# Reading the interface between a minibinder and a DinB-like protein

The target is a DinB-like domain-containing protein from Paenibacillus, or possibly one domain of it.

Target sequence: MKAVNRVQKNSLIASFHEWHDWIRRWSMQQNAPWDQPIAEGKWTAREMVCHMMRWDRYFWEGAISIIASGEKEQIQIQHLDYDLFNEAAREYARKISTEELMQETLKYRELIIRSLYELVDEDWSYPYKGLDGNPFTLQSYVEDFIWHDRHHMKQLESMQQLEA

The starting minibinder, 91 residues long: MSLVEVSELVAEFFRSLDENPAKLEELAKKLAEAKSDEERFEVMLSFLKDFARETLGSSDDIDEENFRKNFFGRGFPRLQWMLWDARQGPQ

The predicted pose of the binder on its target:
């Protein structure tokens, strides 16, 4: 695995920050449509944002905070049942207020970003091992999350375009 | 342990898709048209083999058993989120 250089690291962190700034502004719009489905028959914006937050929380608690503390042998990332995990996130969205959801959404993204900035460049390409023994790198996980961010931002944008 | 590290190959494949929207659209369409996760596995393996042939000169060194294990074991976050969407995930 080739090491991620400082320019690549800074570029990835900037891209990872995009969701944070975007969803904060989205939530400040007049009458943000939290309870509107993202498309006919699909989850609401509230459920989708919670889904994003719960993945950030999982990444923070299971990997980033542990790596930042120097305890890489205690990493808790494992192969999950995505249907069960995502449904649990949907259920959680019904239990918290919009204010709590946004507080948690910004909190976990900020915690991850701070740690990513502070980790040495070599940590980004290091083949960390999850609880199931399969390797992952911070670079690949962050790239996957950036794709996931952009994917769902498109959905949130499209839900407000009825003729689109 | 692998002839080609599967997690690295998958990550490189996804980076290539970010630079090739037409191929990403083709993949997403085929995943949505597939009627089972076994068919989705075959679609993904085919795309991964094509990528390996283009970039490594051969697909013979792919650890297919490990890829299958991770596919059905819910590994590779972007892959699993794409599969979740193909199954009508947020419905």
């Amino acid at each position: 695995m080739k090491a991620v250089n400082r320019v690549q690291k800074n570029s990835l962190i900037a891209s990872f920050h995009e969701w944070h700034d975007w969803i904060r502004r989205w939530s400040m719009q007049q009458n943000a449509p939290w309870d509107q489905p993202i498309a006919e028959g699909k989850w609401t914006a509230r459920e989708m944002v919670c889904h994003m937050m719960r993945w950030d929380r999982y990444f923070w608690e299971g990997a980033i905070s542990i790596i930042a503390s120097g305890e890489k042998e205690q990493i808790q990332i494992q192969h999950l049942d995505y249907d069960l995990f995502n449904e649990a996130a949907r259920e959680y969205a019904r239990k918290i207020s919009t204010e709590e959801l946004m507080q948690e959404t910004l909190k976990y993204r900020e915690l991850i970003i701070r740690s990513l900035y502070e980790l040495v460049d070599e940590d980004w390409s290091y083949p960390y091992k999850g609880l199931d023994g399969n390797p992952f790198t911070l670079q690949s996980y962050v790239e996957d999350f950036i794709w996931h961010d952009r994917h769902h931002m498109k959905q949130l944008e499209s839900m407000q375009q009825l003729e689109a | 342990m692998s002839l080609v590290e599967v997690s690295e190959l998958v990550a490189e494949f996804f980076r290539s898709l970010d630079e090739n929207p037409a191929k990403l659209e083709e993949l997403a369409k085929k995943l949505a048209e597939a009627k089972s996760d076994e068919e989705r596995f075959e679609v993904m393996l085919s795309f991964l083999k094509d990528f390996a042939r283009e970039t490594l000169g051969s697909s013979d060194d792919i650890d297919e058993e490990n890829f299958r294990k991770n596919f059905f074991g819910r590994g590779f976050p972007r892959l699993q989120w794409m599969l979740w969407d193909a199954r009508q995930g947020p419905q």

The target's site is rich in aromatic residues, including Trp55, Tyr82, Phe145, Trp147 and His148, alongside the acidic Asp83, Glu143 and Asp144. The binder meets it mainly through helix 5. All structures and binding outcomes here are computed, not measured.

Each mutant is made from, and compared with, the incumbent, the best design so far. Residues below belong to the binder unless marked as the target's.

## Phenylalanine in place of Pro77 and Trp81

In helix 5, Pro77 touches target Tyr141 and Asp144, while Trp81 nestles among target Trp55, Tyr82, Asp144, Phe145 and His148. How do two phenyl rings fare?

Result: The pair is predicted to impair binding. Phe77 reaches target Phe59, Phe136, Tyr141 and Phe145, and Phe81 keeps its aromatic neighbours. The added packing may not repay the smaller ring at 81.

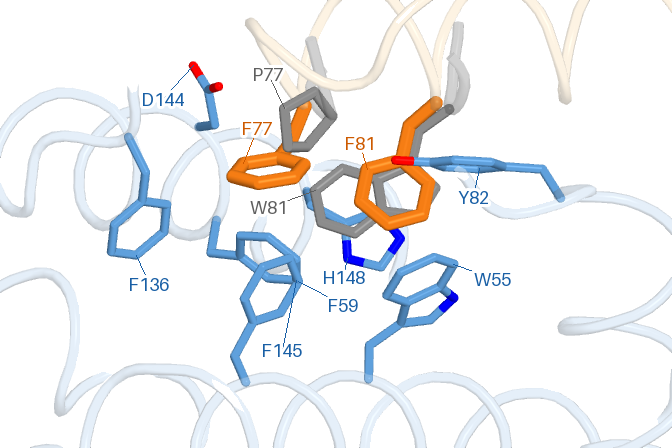
Phenylalanines 77 and 81 with target Trp55, Phe59 and Phe145; old side chains are gray, new ones orange and target residues blue. Only one of the repeated predictions is pictured each time, with dashes for its possible hydrogen bonds; only those that persist from model to model count as bonds in the text.

## Tryptophan in place of Pro77, threonine in place of Trp81

Both original residues touch target Asp144 and nearby aromatics. What if the tryptophan moves one helical turn earlier?

Result: Predicted binding is greatly reduced, and no reliable pose emerges. Threonine is probably too small for the aromatic pocket, though either replacement could be responsible.

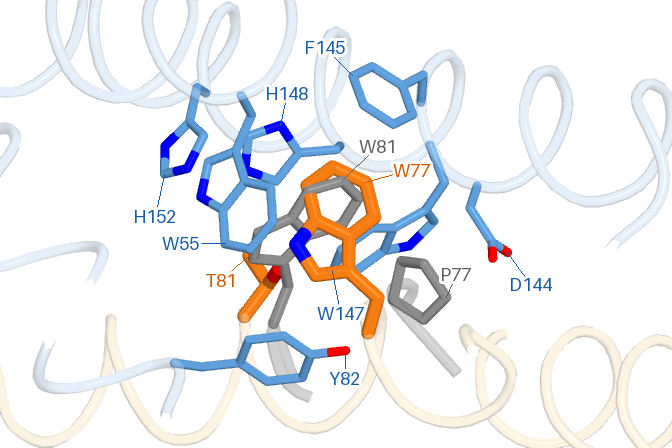
Tryptophan 77 and threonine 81 with target Trp55, Tyr82 and Phe145.

## Phenylalanine in place of Trp81

Trp81 fills the target's aromatic pocket. What does a smaller ring do on its own?

Result: It is predicted to be strongly deleterious. Phe81 touches the same four aromatics but loses target Asp144, and probably fills the pocket less completely. The first mutant's milder loss suggests that Phe77 partly compensates there.

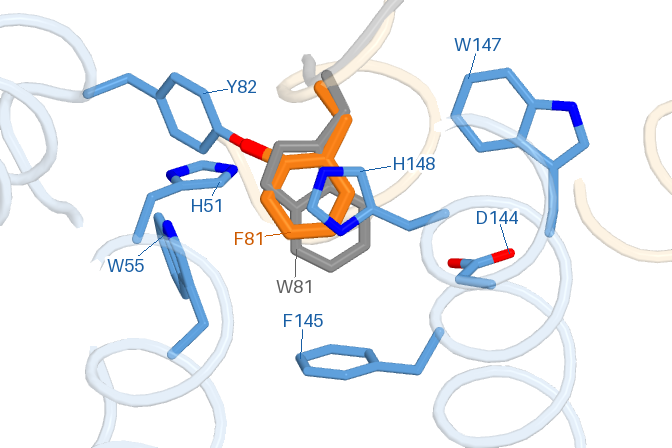
Phenylalanine in place of Trp81, with target Trp55, Tyr82 and His148.

## Isoleucine in place of Arg15, methionine in place of Arg87

Arg15 in helix 1 forms a salt bridge with target Glu143, as Arg87 in helix 5 does with target Asp83. How do hydrophobic side chains compare?

Result: They are predicted to destabilize the complex severely, leaving its pose uncertain. Neither can pair with an acid, a plausible cause, but their effects cannot be separated.

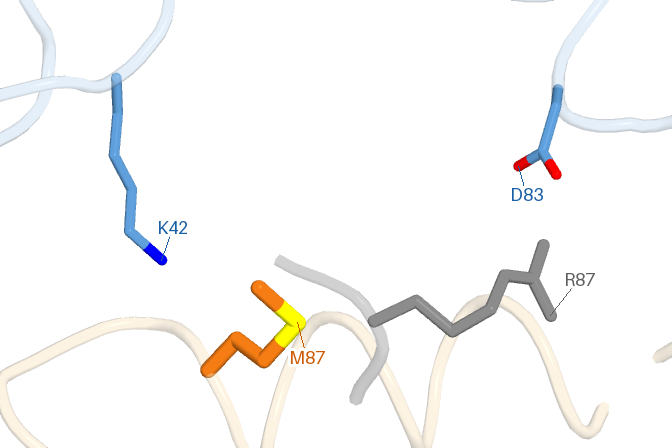
Methionine in place of Arg87, laid onto the incumbent's pose, with target Lys42 and Asp83.

## Alanine in place of Gly75, lysine in place of Arg78

Gly75, in a loop, has no steady target contact. Arg78 in helix 5 lies against target Asp144 and Trp147, with a backbone hydrogen bond to the former. What follows from two conservative replacements?

Result: Predicted binding falls sharply, with no dependable pose. The loop may need glycine's backbone freedom, or the target's tryptophan may favor arginine's flat guanidinium group.

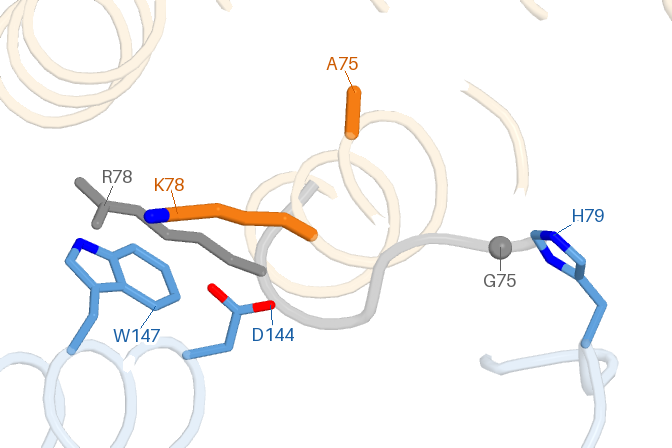
Alanine 75 and lysine 78 with target His79, Asp144 and Trp147.

## Tyrosine in place of Glu5, phenylalanine in place of Gln80

Glu5 in helix 1 lacks a steady partner, while Gln80 in helix 5 rests on target Tyr82. Do more rings suit this site?

Result: These are predicted to impair binding greatly, and the binder cannot be placed confidently. Crowding by Phe80 is possible, but no contacts establish a cause.

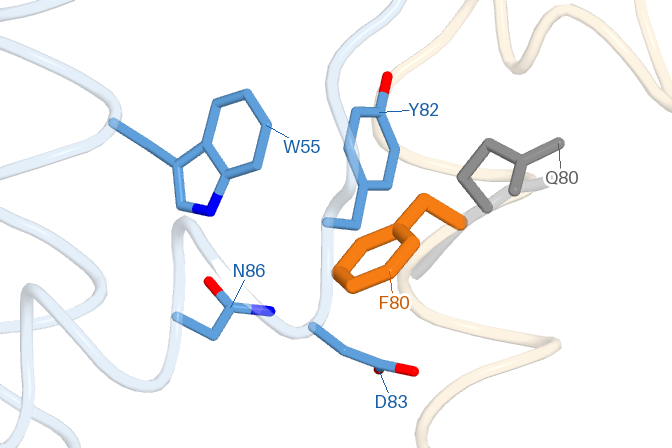
Phenylalanine in place of Gln80, with target Trp55, Tyr82 and Asp83.

## Serine in place of Pro90, arginine in place of Gln91

In the tail, Pro90 touches target Trp43 and Met48, sharing a backbone hydrogen bond with the former, and Gln91 touches target Lys42. How much does the tail matter?

Result: The pair is predicted to be neutral. Ser90 loses those contacts and Arg91 only grazes target Gly41 and Lys42, while Arg74 gains target His79. The tail seems to contribute little.

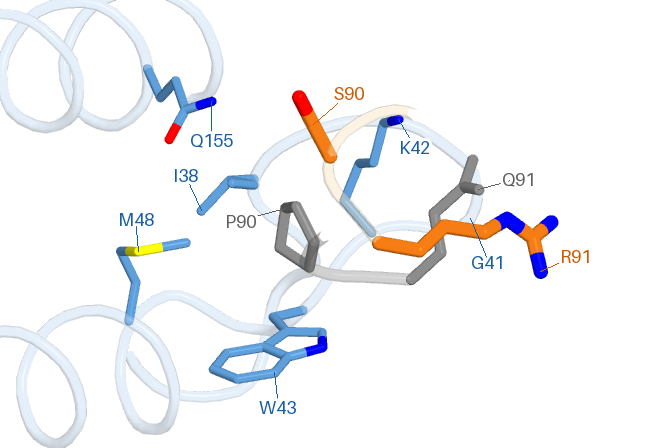
Serine 90 and arginine 91 with target Lys42, Trp43 and Met48.

## Tyrosine in place of Asn66, glutamate in place of Arg87

Asn66 in helix 4 has no steady contact, and Arg87 pairs with target Asp83. What do an added ring and a reversed charge do?

Result: Together they are predicted to be highly deleterious. Tyr66 brushes target Asn134 and Pro135, and Glu87 sits near target Asp83. Repulsion between the acids is a likely contributor, though it is not isolated.

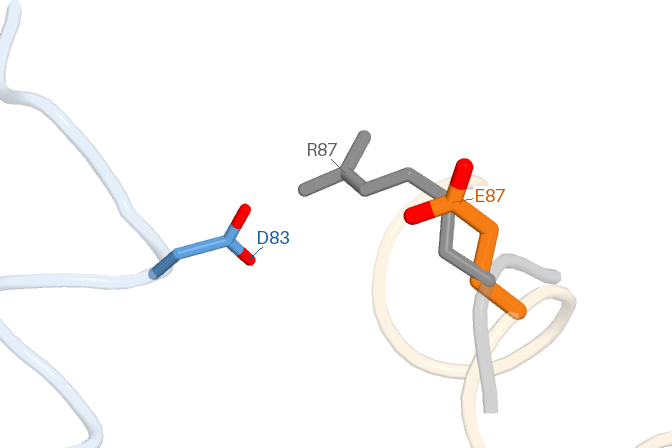
Glutamate in place of Arg87, with target Asp83.

## Glycine in place of Asn66

Asn66 holds no lasting contact with the target. What happens without its side chain?

Result: Predicted binding is essentially unchanged. Gly66 also lacks a partner, and Arg74 picks up target His79. The asparagine appears dispensable.

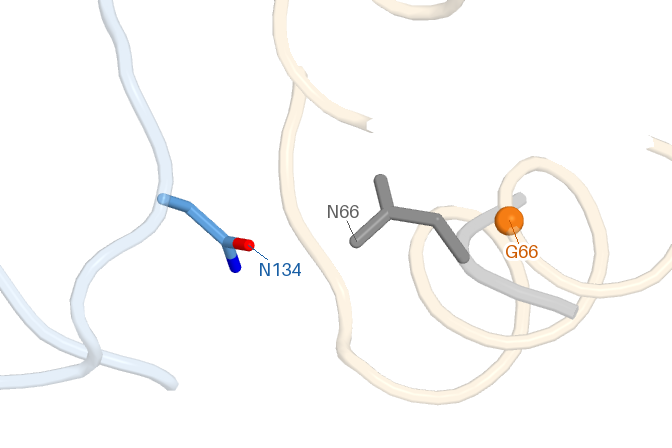
Glycine in place of Asn66, with target Asn134.

## Leucine in place of Gly75

Gly75 sits just before helix 5, without a steady target partner. How does a bulky side chain fare here?

Result: Leucine is predicted to destabilize the complex greatly. It gains no contact, and the pose shifts: Arg74 takes target Glu143 from Arg15, and Pro77 leaves target Tyr141. As the Ala75 mutant also suggests, the loop's shape may depend on glycine.

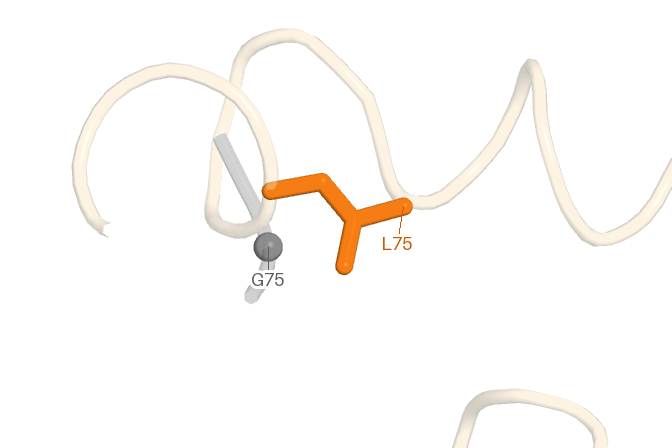
Leucine in place of Gly75, with the old binder laid onto the new pose and no target residue near enough to draw.

## Phenylalanine in place of Trp81, arginine in place of Gln91

Trp81 occupies the aromatic pocket, and Gln91 meets target Lys42. How do these replacements behave together?

Result: Predicted binding is much reduced. Phe81 keeps its aromatic neighbours and adds target His51, Arg91 has no steady contact, and Gly73 loses its backbone hydrogen bond to target His79. Judging by the single mutant, Phe81 could account for the loss.

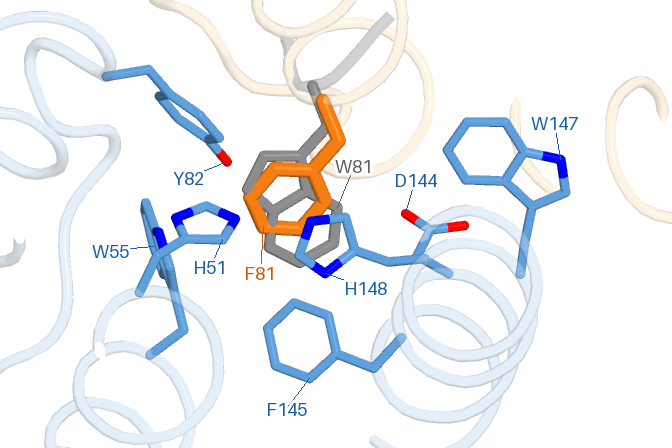
Phenylalanine in place of Trp81, with target His51, Trp55 and Phe145.

## Glutamate in place of Phe72, valine in place of Phe76

Phe72 in helix 4 has no steady contact, and Phe76 in the following loop only skims target Asp144. What does removing both rings do?

Result: The pair is predicted to improve binding, and this mutant becomes the incumbent. Glu72 has no steady partner and Val76 still skims target Asp144, so contacts do not explain the gain.

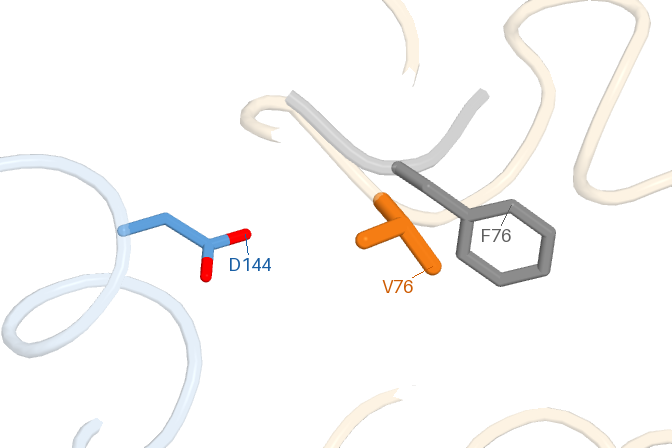
Valine in place of Phe76, with target Asp144.

## Glutamate in place of Leu24, phenylalanine in place of Val76

Leu24 in helix 2 lightly touches target Trp147, as Val76 does target Asp144. What comes of adding an acid and restoring the ring?

Result: This is predicted to be beneficial, and both replacements join Glu72 in the incumbent. Glu24 hydrogen-bonds to target Trp147, while Phe76 grazes target Ser140 and Asp144. New hydrogen bonds also link the Lys69 backbone to target Asn134 and Trp84 to target Asp83. A carboxylate can accept a bond from the indole NH, which may explain part of the gain.

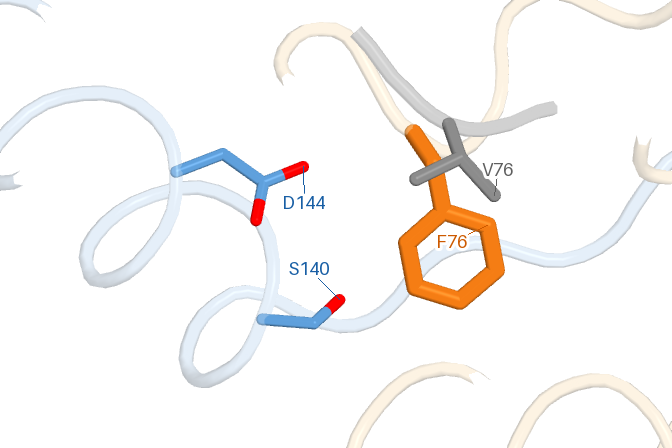
Phenylalanine in place of Val76, with target Ser140 and Asp144.

## Proline in place of Val4, asparagine in place of Arg87

Val4 in helix 1 now rests on target Pro127 and Pro135, and Arg87 pairs with target Asp83. How do proline and a short amide compare?

Result: Predicted binding is reduced. Pro4 only brushes target Pro135, Asn87 has no steady contact, and Trp84 and Gln88 lose hydrogen bonds to target Asp83. Losses at either end could be responsible.

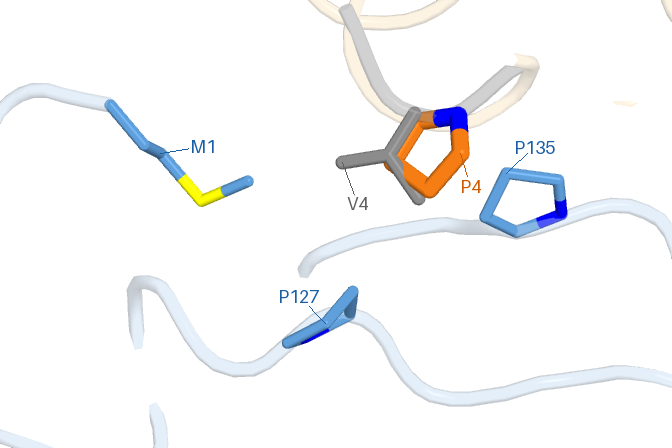
Proline in place of Val4, with target Met1, Pro127 and Pro135.

## Phenylalanine in place of Trp81, alongside Glu24 and Glu72

Trp81 now touches target Trp55, Tyr82, Phe145, Trp147 and His148. How does phenylalanine fare in this setting?

Result: It is predicted to be deleterious. Phe81 trades target Trp147 for target His51, and the Trp84 and Gln88 bonds to target Asp83 disappear. Again, the larger ring seems the better fit.

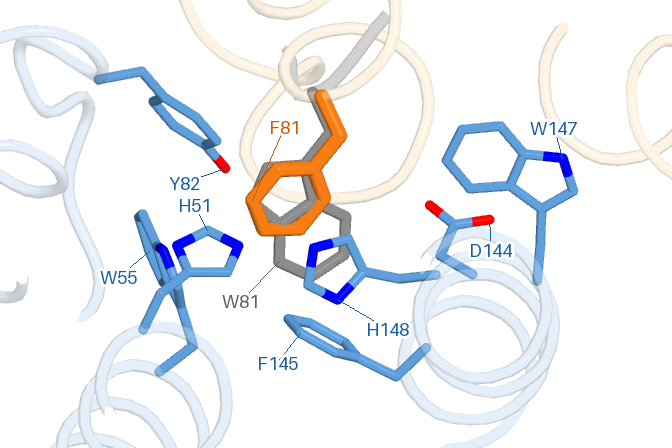
Phenylalanine in place of Trp81, with target His51, Trp147 and His148.

## Asparagine in place of Phe76

Phe76 makes glancing contact with target Ser140 and Asp144. What does a small polar residue change?

Result: The replacement is predicted to be neutral and is not kept. Asn76 grazes target Asp144, Trp81 regains that residue, and Lys69 loses its backbone bond. Position 76 appears tolerant, which points toward Glu24 as the source of the earlier gain.

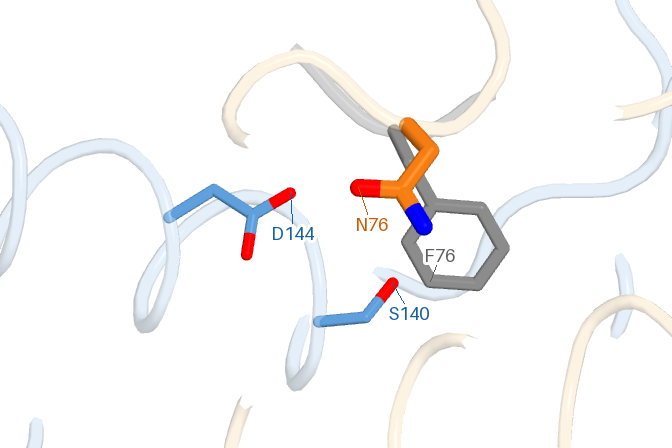
Asparagine in place of Phe76, with target Ser140 and Asp144.

## Glycine in place of Arg74

In the loop, Arg74 lies against target Leu80 and Tyr82, hydrogen-bonds to the former's backbone, and bonds through its own backbone to target Asp132. What follows when its side chain goes?

Result: Glycine is predicted to stabilize the complex and enters the incumbent. Only the backbone bond remains at this position, and Arg87 loses its salt bridge, so contacts do not explain the improvement. Glycine may let the loop adopt a less strained shape.

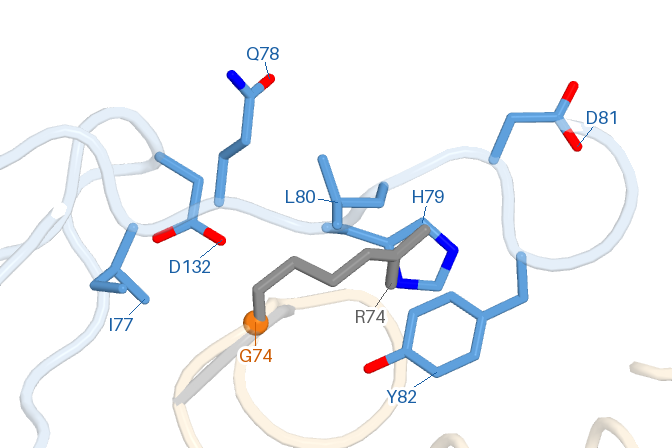
Glycine in place of Arg74, with target Leu80, Tyr82 and Asp132.

## Leucine in place of Val4, glycine in place of Asp61

Val4 touches target Pro127 and Pro135, while Asp61, in a loop, has no steady partner. What do a longer hydrophobic side chain and a looser loop do?

Result: Predicted binding is about the same, and the incumbent stays. Leu4 keeps only target Pro135, and Gly61 makes no steady contact. Some hydrophobic packing at position 4 may suffice.

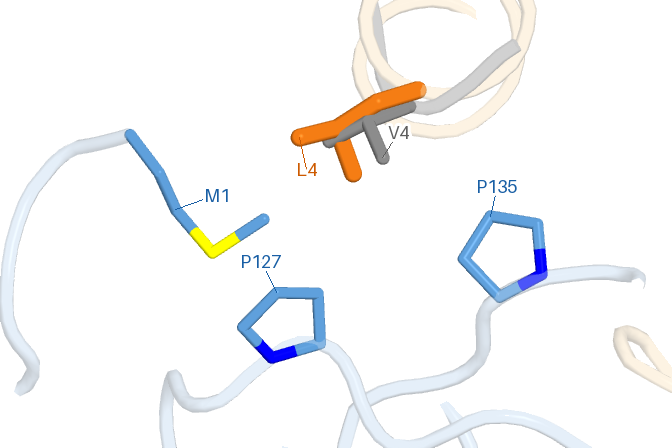
Leucine in place of Val4, with target Met1, Pro127 and Pro135.

## What this target wants from a binder

The best design has glutamate in place of Leu24 and Phe72, and glycine in place of Arg74. Its predicted binding is greatly improved over the start, and its interface is modelled with confidence.

Its sequence: MSLVEVSELVAEFFRSLDENPAKEEELAKKLAEAKSDEERFEVMLSFLKDFARETLGSSDDIDEENFRKNFEGGGFPRLQWMLWDARQGPQ

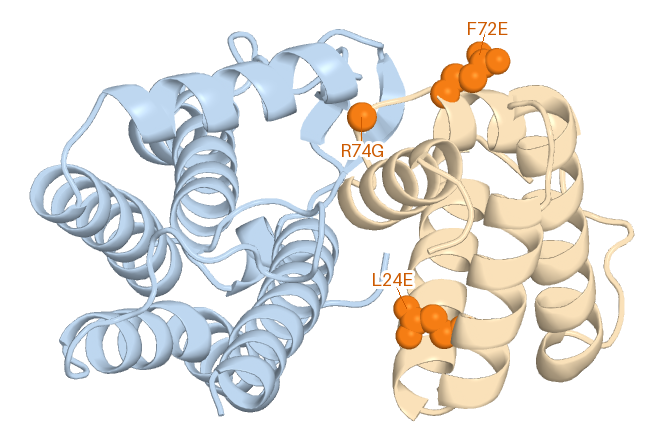
The whole final complex, with the target pale blue, the binder pale orange and side chains that differ from the start as orange spheres.

The predictions favor an interface carried by helix 5, where Pro77, Arg78, Gln80, Trp81, Met82 and Trp84 meet the target's aromatics. The clearest preference is for tryptophan at 81. Around this core, the favored design pairs Arg15 with target Glu143, offers target Trp147 a hydrogen-bond acceptor at 24, and sets a hydrophobic residue at 4 against target Pro135, although these positions are varied only in pairs. Glycine is favored at 74 and 75, while position 76 and the tail appear tolerant.

The predictions disfavor a smaller residue at 81, bulk at 75 and probably an acid facing target Asp83. Every mutant that replaces Arg87 fares worse, but each carries a second replacement and the best design lacks that salt bridge, so keeping this arginine is a reasonable precaution rather than a demonstrated need.